User: A lone histidine sits at one end of an acidic, mostly helical site on my target, a YolD-like protein from Bacillota.

Target: MPIRVRAQRAQMFQSFDSLRGFREIIKQTERIIVPKRELSNDDLELLDRTVHQVQPGMVIKVIYYDKGQYVQFKGKVAKLDFENKKIQIVKKTLDLNDIVEMDIE

Starting antibody Fv: VH: EVQLVQSGAEVKKPGESLKISCKGSGYDTTIYIVGWVRQMPGKGLEWMGIIYSFLRTTRYSPSFQGQVTISADKSITTAYLQWSSLKASDTAMYYCARYNRATGRGFDHWGQGTLVTVSS VL: DIVMTQTPLSSPVTLGQPASISCRSSQSLLNSNGKNKLYWLQQRPGQPPRLLIYEASNRASGVPDRFSGSGAGTDFTLKISRVEAEDVGVYYCMQRKSKPYTFGGGTKVEIK

The predicted pose of the binder on its target:
């Protein structure tokens, strides 16, 4: 852990001995939670078709909802389990319900 | 020629469970996207819900949310509509309709209908 | 929900004469890709619904050319240029712009 980082945090802590309040403000401002949007009918139809075309070994890019934020991830499909609504990309297993966009590269 | 074949008519009592089916047949047995439609005696058409078969995602119309369950089999050749506890007001004709996004034409294949009668 | 309003509720028509059915939506059905997500269905007596017109103006396979659809945005029309005996039934408009999909109340076409 870099010494610079610890020194900077220590300096900020010294400037406030309500440093707890500053950290709480930072946590609040760093946590931008967006609501999960419902996909349009056209987006669902397109996603359903794309999922039909995906096979293990393909490289895909996905956008999925994770803990209040949308995350982009790209990788090779390892497993696809339609029945359980799961897709594994590299080592990451995602729920199809959380995916909002999928592109086959 | 029939491309969606629904299960036969049902006569049930209130409180009983029921699962009716809609099976793809012909040269392409895949159901793709299936909608279920209710038609009460002498009334118009009502969308109940849609299943996106590859995503396994269902979307229900608000008045049917929690009232029925829409599902599909492992091979994505049969869609189901089911009730855990039927009411007399569930007496109606039920249609399934299929939409293949590759054709882009909307719900162009319809089942023959399943008449469900619920009476004491 | 997008409300779909059809007029008339009943359309008695002399055989061989035209029929016109109106469908109005509470919101624009124009999609971002330029297509109107409006569909017309025919239900003959005792039969399941049948797709007639997709995306406002395109005839489905096997639909005679006496059926035509027109309109955009919130106002759509189905026309039958010359009503035949086999055209008796109830006609529904349906939107697929947003969930839930919704139908109009239906227009009964009958021979007077």
């Amino acid at each position: 852990m870099p010494i610079r980082v610890r020194a900077q945090r220590a300096q900020m802590f010294q400037s406030f001995d309500s440093l707890r309040g500053f950290r709480e403000i930072i946590k609040q401002t760093e946590r931008i939670i967006v609501p999960k949007r419902e996909l349009s009918n056209d987006d669902l139809e397109l996603l359903d078709r794309t999922v039909h075309q995906v096979q293990p070994g393909m490289v895909i890019k996905v956008i999925y909802y994770d803990k209040g934020q949308y995350v982009q991830f790209k990788g090779k499909v390892a497993k696809l389990d339609f029945e359980n609504k799961k897709i594994q990309i590299v080592k990451k297993t995602l729920d199809l319900n959380d995916i909002v966009e999928m592109d086959i590269e | 020629e029939v491309q969606l074949v629904q299960s036969g008519a049902e006569v049930k009592k209130p409180g009983e469970s029921l699962k009716i089916s809609c099976k793809g047949s012909g040269y392409d047995t895949t159901i793709y996207i299936v909608g279920w439609v209710r038609q009460m005696p002498g009334k118009g058409l009502e969308w109940m819900g849609i299943i996106y078969s590859f995503l396994r995602t269902t979307r229900y119309s608000p008045s049917f949310q929690g009232q029925v369950t829409i599902s599909a089999d492992k091979s994505i050749t049969t869609a189901y509509l089911q009730w855990s506890s039927l009411k007399a007001s569930d007496t109606a004709m039920y249609y399934c309709a299929r939409y293949n996004r590759a054709t882009g034409r909307g719900f162009d294949h319809w089942g023959q209908g399943t008449l469900v009668t619920v009476s004491s | 929900d997008i409300v779909m309003t059809q007029t008339p509720l009943s359309s008695p028509v002399t055989l061989g004469q035209p029929a016109s059915i109106s469908c109005r939506s509470s919101q624009s059905l124009l999609n971002s890709n330029g297509k109107n997500k409006l569909y017309w269905l025919q239900q003959r007596p005792g039969q399941p619904p049948r797709l007639l017109i997709y995306e406002a103006s395109n005839r489905a396979s096997g639909v005679p050319d006496r059926f035509s659809g027109s309109g955009a945005g919130t106002d759509f029309t189905l026309k039958i240029s010359r009503v035949e005996a086999e055209d008796v039934g109830v006609y529904y408009c349906m939107q697929r712009k947003s969930k839930p999909y919704t139908f109009g109340g239906g227009t009964k076409v009958e021979i007077k």

How do they meet?

Model: All structures and outcomes here are computed, with nothing measured at the bench. Numbering runs sequentially along each chain; H: and L: mark the heavy and light chains, and target residues have no prefix. CDR-H2 lies along the helix from Leu44 to that histidine, His52, while basic binder residues pair with Glu38, Asp42 and Glu45.

User: H:Tyr52, in CDR-H2, rests against Leu44, Glu45 and Asp48. Would H:p.Tyr52Ile be predicted to bind less well?

Model: Yes, far less well in the prediction. No reliable pose emerges, but a smaller, branched side chain plausibly cannot cover the helix as a ring does.

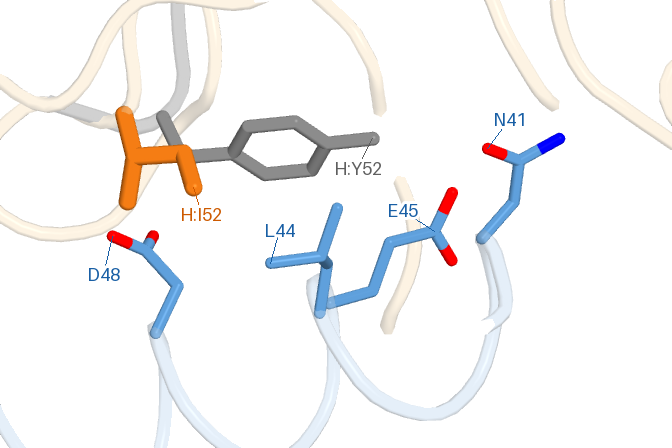
H:p.Tyr52Ile is overlaid on the earlier pose, with the old side chain gray, the new one orange, and target residues Asn41, Leu44, Glu45 and Asp48 blue. In every panel, a dashed line is a polar contact in that particular model; some don't hold up in repeat predictions, and the text doesn't count them.

User: H:Phe54 touches Asp48 and His52, and H:Tyr99 in CDR-H3 touches Glu45. With H:p.Phe54His and H:p.Tyr99His, is the modelled hold firmer?

Model: No, it is predicted to be looser, and the placement is uncertain. Smaller, more polar rings may pack less well at either position. The start remains the template, meaning the best design so far.

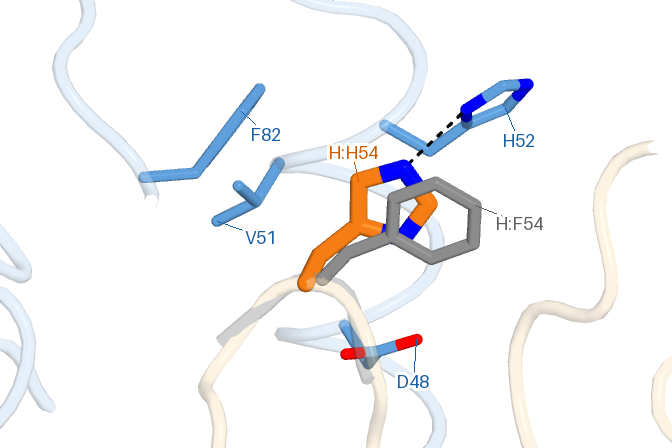
H:p.Phe54His appears with Asp48, Val51, His52 and Phe82.

User: Beside H:Phe54, H:Ser53 grazes Asp48 and H:Leu55 contacts Leu47 and Asp48; L:Lys97 in CDR-L3 grazes Asn41. Are H:p.Ser53Lys, H:p.Phe54Gln, H:p.Leu55Tyr and L:p.Lys97Ser likely to strengthen binding?

Model: No, predicted binding weakens greatly, with no dependable pose. Replacing three consecutive residues may disturb CDR-H2's backbone hydrogen bonds to Asp48, though no single change can be blamed.

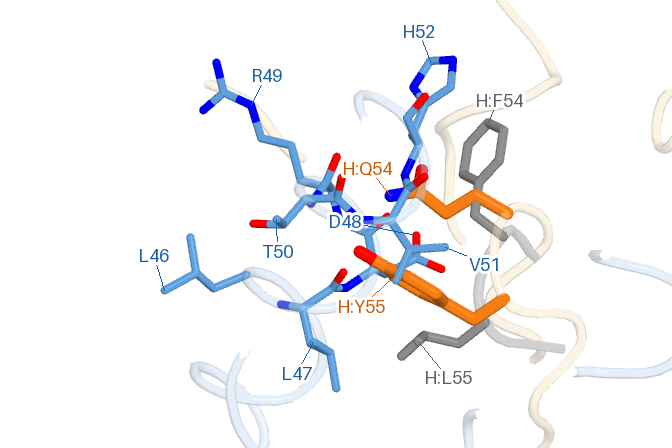
H:p.Leu55Tyr and H:p.Phe54Gln are overlaid on the earlier pose near Leu47, Asp48 and His52.

User: Does binding get worse or better with H:p.Tyr52Trp and H:p.Phe54Tyr, which replace both rings touching Asp48?

Model: Worse, the prediction says. The new contacts are unresolved, but both positions stay aromatic, so added bulk may be the difficulty.

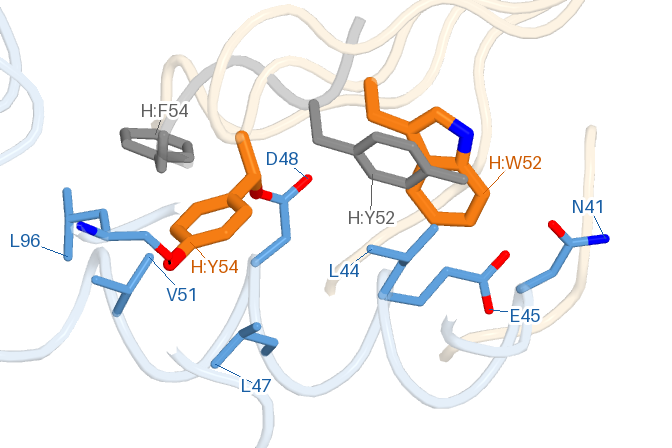
H:p.Phe54Tyr and H:p.Tyr52Trp appear with Leu44, Glu45, Asp48 and Val51.

User: H:Thr57 in CDR-H2 brushes Leu44, Lys85 and Asn97. Would H:p.Thr57Ser, with H:p.Phe54Asn over Asp48 and His52, be expected to bind less well?

Model: No, predicted binding is about equal, so the template stays. H:Ser57 makes no lasting contact, while H:Asn54 hydrogen-bonds to Asp48 and His52. Those bonds, and a new one from H:Tyr99 to Glu45, may offset the lost ring.

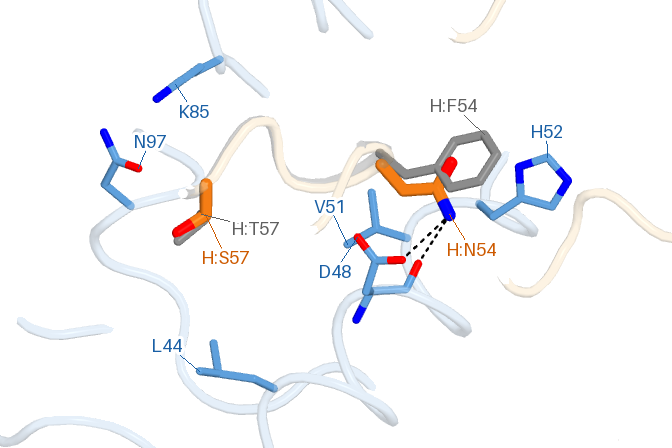
H:p.Phe54Asn and H:p.Thr57Ser appear with Leu44, Asp48, His52 and Lys85.

User: H:Ile33 in CDR-H1 leans on Glu45. Does H:p.Ile33Thr give a firmer modelled grip?

Model: No, a weaker one is predicted, without a settled pose. In this template, the smaller threonine may cover Glu45 less well.

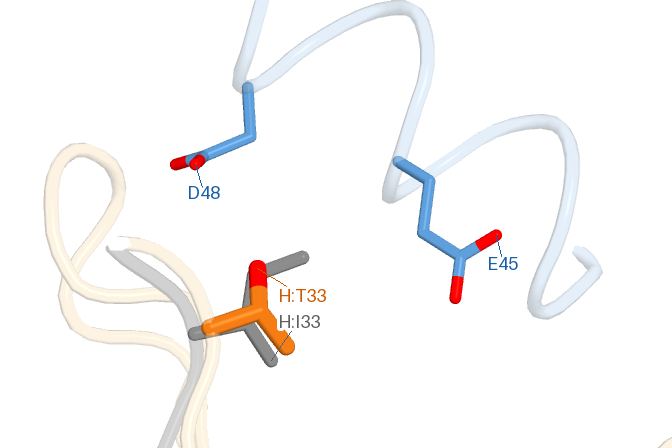
H:p.Ile33Thr is shown beside Glu45 and Asp48.

User: In CDR-H3, H:Arg101 forms a salt bridge with Glu45 and touches Leu46, while H:Asn100 has no stable contact. H:Ser53 and H:Thr57 only skim the target. Are H:p.Ser53Pro, H:p.Thr57Ile, H:p.Asn100Asp and H:p.Arg101Thr likely to strengthen binding?

Model: Yes, stronger binding is predicted, and this design becomes the template. H:Thr101 meets Arg49 and H:Tyr99 hydrogen-bonds to Glu45, although the H:Arg101 salt bridge goes, as does that of H:Arg59 with Glu38. H:Pro53 and H:Ile57 touch only lightly, and H:Asp100 has no steady partner. Less positive charge near Arg49 or a stiffer CDR-H2 may help.

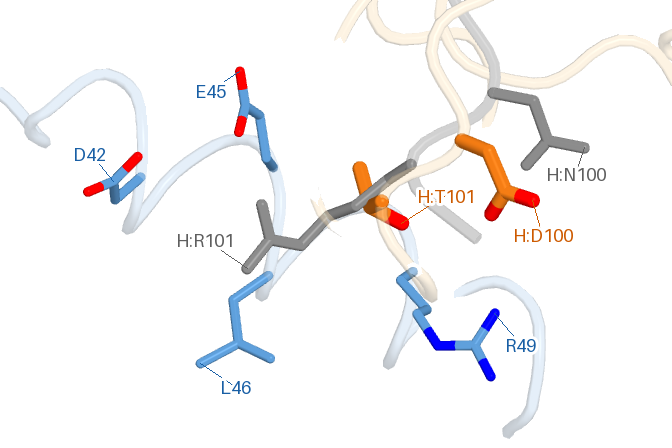
H:p.Arg101Thr and H:p.Asn100Asp appear with Asp42, Glu45, Leu46 and Arg49.

User: H:Tyr32 in CDR-H1 lies against His52, and H:Leu55 against Leu47 and Asp48. Is binding worse or better with H:p.Tyr32Arg and H:p.Leu55Ile?

Model: Far worse, by prediction, and no trustworthy pose results. Losing the ring may matter, or isoleucine's branch may crowd the backbone bond to Asp48.

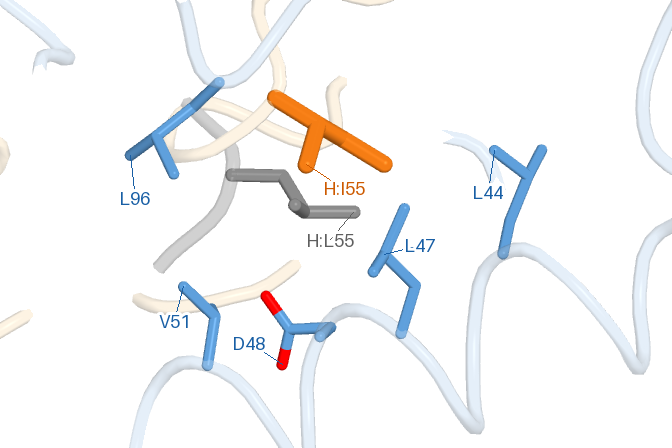
H:p.Leu55Ile is shown among Leu44, Leu47, Asp48 and Val51.

User: H:Ile33 still contacts Glu45, and H:Phe54 covers Asp48, Val51 and His52. Would H:p.Ile33Gln with H:p.Phe54Asn lower predicted binding?

Model: Yes, predicted binding drops sharply, leaving the contacts unclear. Asparagine is tolerated in an earlier design, which casts suspicion on glutamine, though the template differs.

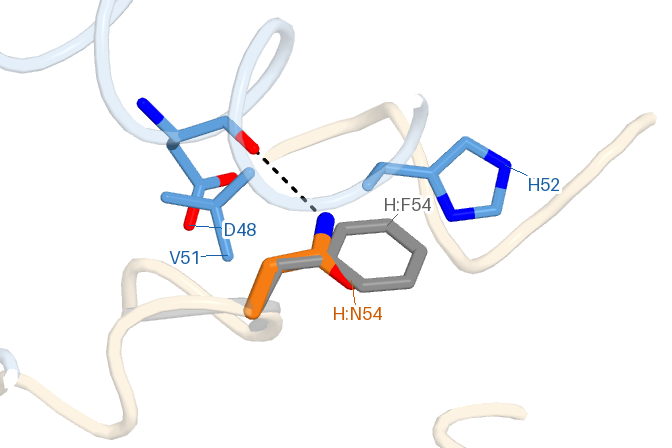
H:p.Phe54Asn appears beside Asp48, Val51 and His52.

User: H:p.Phe54Ala removes that same ring, and H:p.Thr101Pro replaces the residue against Arg49. Is the expected hold firmer?

Model: No, it is predicted to be about as firm, and neither change is kept. H:Ala54 retains the backbone bond to Asp48, H:Pro101 touches Glu45 and Arg49, and H:Tyr32 gains a hydrogen bond to Arg49. The backbone at H:54 may matter more than its ring.

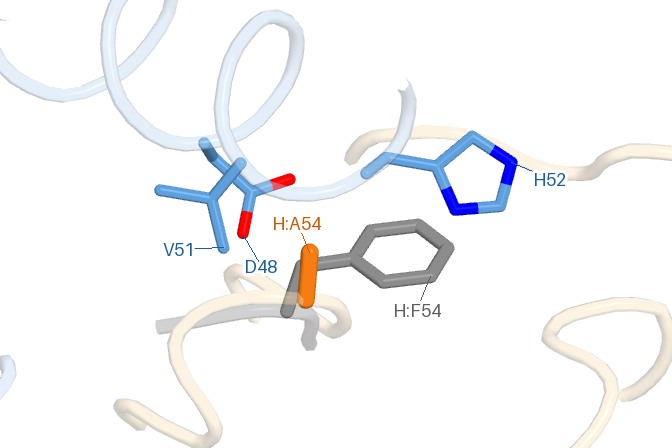
H:p.Phe54Ala is shown with Asp48, Val51 and His52.

User: H:Tyr52 spans Leu44, Glu45 and Asp48, and nearby H:Arg56 contacts Lys85. Are H:p.Tyr52Phe and H:p.Arg56Gln likely to strengthen binding?

Model: Yes, the prediction improves, and both enter the template. H:Phe52 also reaches Asn41, while H:Gln56 keeps Lys85 and hydrogen-bonds to the Phe82 backbone. H:Leu55 and H:Ile57 settle against Leu44. Closer nonpolar packing or less repulsion from Lys85 may outweigh hydrogen bonds lost elsewhere, to Glu45 and Asn41.

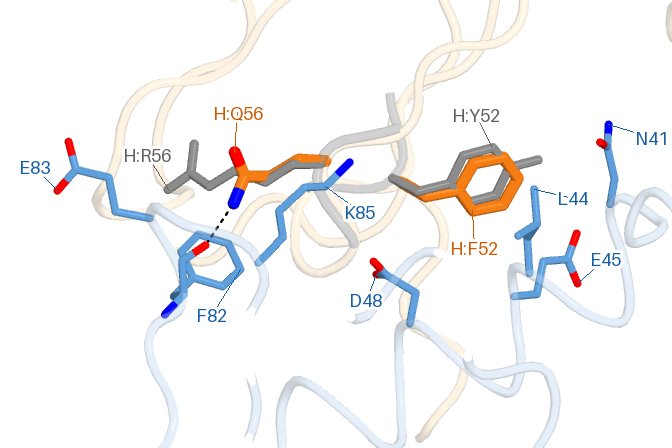
H:p.Tyr52Phe and H:p.Arg56Gln appear with Asn41, Leu44, Phe82 and Lys85.

User: H:Phe52 lies along the helix, H:Tyr32 and H:Phe54 touch His52, and H:Thr101 meets Arg49. Does binding get worse or better with H:p.Tyr32Thr, H:p.Phe52Asn, H:p.Phe54Gly and H:p.Thr101Asp?

Model: Much worse, as modelled, with no convincing placement. Removing three rings together probably strips away too much packing surface.

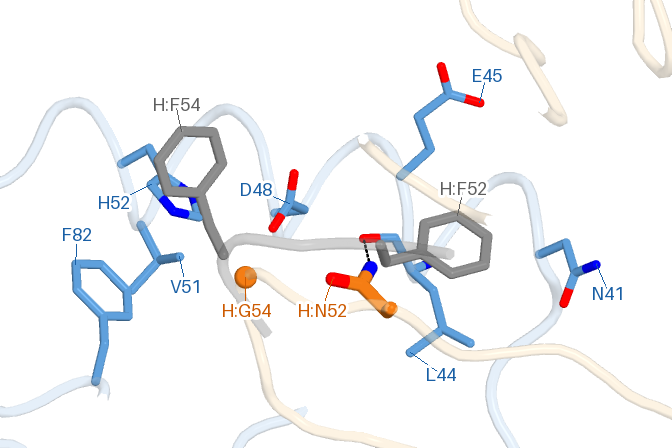
H:p.Phe54Gly and H:p.Phe52Asn appear with Leu44, Glu45, Asp48 and His52.

User: In CDR-H1, H:Thr30 just reaches His52 and H:Ile33 rests on Glu45. Would H:p.Thr30Ser with H:p.Ile33Thr be predicted to bind less well?

Model: No, better binding is predicted, making this the template. H:Ser30 hydrogen-bonds to His52, H:Thr33 stays against Glu45, and L:Arg96 gains a salt bridge with Asp42, while L:Tyr101 loses its bond to Glu45. H:p.Ile33Thr alone sets the starting design back, so its effect seems to depend on H:Ser30 or the intervening changes.

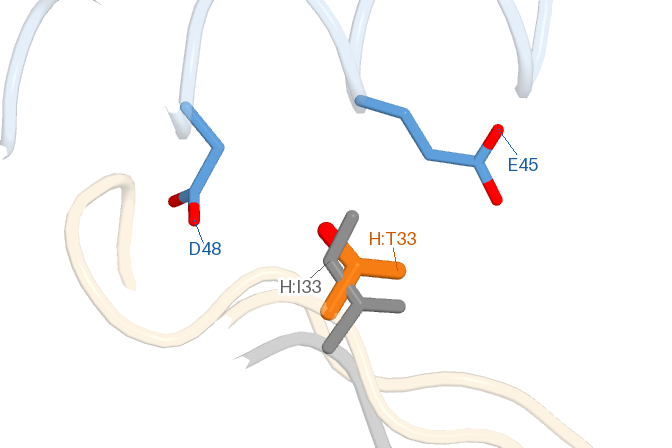
H:p.Ile33Thr appears with Glu45 and Asp48.

User: H:Ala102 in CDR-H3 skims Arg49. Does H:p.Ala102Gly tighten the modelled hold?

Model: No, the predicted hold is much the same, and alanine stays. H:Gly102 only brushes Glu45 and Arg49, suggesting the methyl group contributes little.

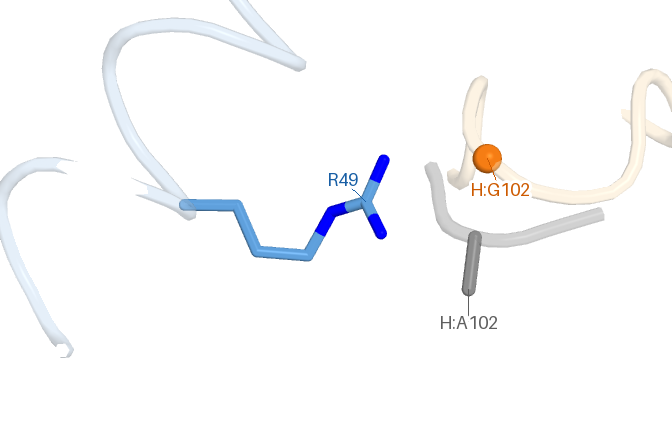
H:p.Ala102Gly is shown beside Arg49.

User: H:Phe54 now touches Asp48, His52 and Phe82, H:Asp100 grazes Arg49, H:Thr101 contacts Glu45 and Leu46, and L:Arg96 in CDR-L3 pairs with Asp42. Are H:p.Phe54Asp, H:p.Asp100Gly, H:p.Thr101Ala and L:p.Arg96Lys likely to strengthen binding?

Model: No, they are predicted to weaken it severely. H:Asp54 hydrogen-bonds to His52 but loses Asp48, perhaps through charge repulsion. H:Gly100 and H:Ala101 make little contact, and L:Lys96 switches to Glu45, so the cause may be shared.

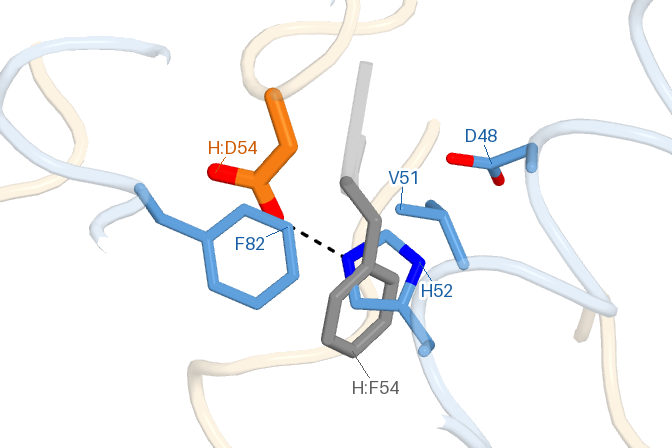
H:p.Phe54Asp appears with Asp48, Val51, His52 and Phe82.

User: L:Pro100 in CDR-L3 has no consistent target contact. Can you tell whether binding gets worse or better with L:p.Pro100Phe?

Model: Better, according to the prediction, and the change is kept. L:Phe100 has no steady contact either, but neighbouring L:Lys99 gains packing against Glu38 and a backbone hydrogen bond to Asn41. The benefit is probably indirect, through loop shape.

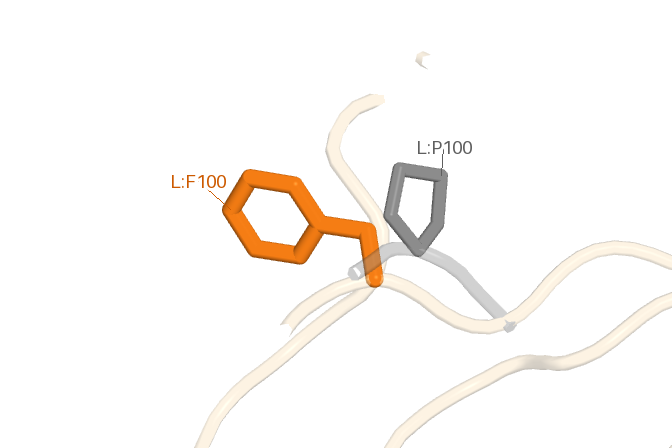
L:p.Pro100Phe is shown with no target residue near enough to draw.

User: Which design is best overall?

Model: That last one, which has a confidently modelled interface and is predicted to bind far better than the start.

Its sequence: VH: EVQLVQSGAEVKKPGESLKISCKGSGYDTSIYTVGWVRQMPGKGLEWMGIIFPFLQITRYSPSFQGQVTISADKSITTAYLQWSSLKASDTAMYYCARYDTATGRGFDHWGQGTLVTVSS VL: DIVMTQTPLSSPVTLGQPASISCRSSQSLLNSNGKNKLYWLQQRPGQPPRLLIYEASNRASGVPDRFSGSGAGTDFTLKISRVEAEDVGVYYCMQRKSKFYTFGGGTKVEIK

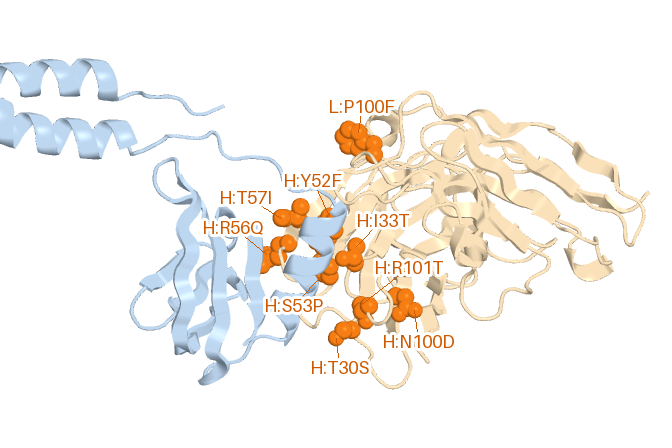
The whole final complex shows the target pale blue, the binder pale orange, and side chains differing from the start as orange spheres.

User: What does this target want from a binder?

Model: The predictions favor a CDR-H2 that covers Leu44 and bonds to Asp48 through its backbone: phenylalanine at H:52, leucine at H:55, neutral glutamine at H:56 and isoleucine at H:57. H:54 keeps phenylalanine, though asparagine or alanine can pass in some combinations.

Around this core, they favor H:Tyr32 against His52, H:Tyr99 against Glu45, L:Tyr101 against Asn41, and small hydroxyl side chains at H:30, H:101 and, depending on context, H:33. Basic residues meet the acidic edge, with H:Arg59 and L:Lys99 at Glu38, and L:Lys37 and L:Arg96 at Asp42. L:Phe100 appears to help from outside the interface.

They disfavor losing the ring at H:52. Less certainly, because those changes come in groups, they also disfavor enlarging that ring, replacing H:Leu55 or H:Tyr32, and placing glutamine at H:33 or an acid at H:54, beside Asp48.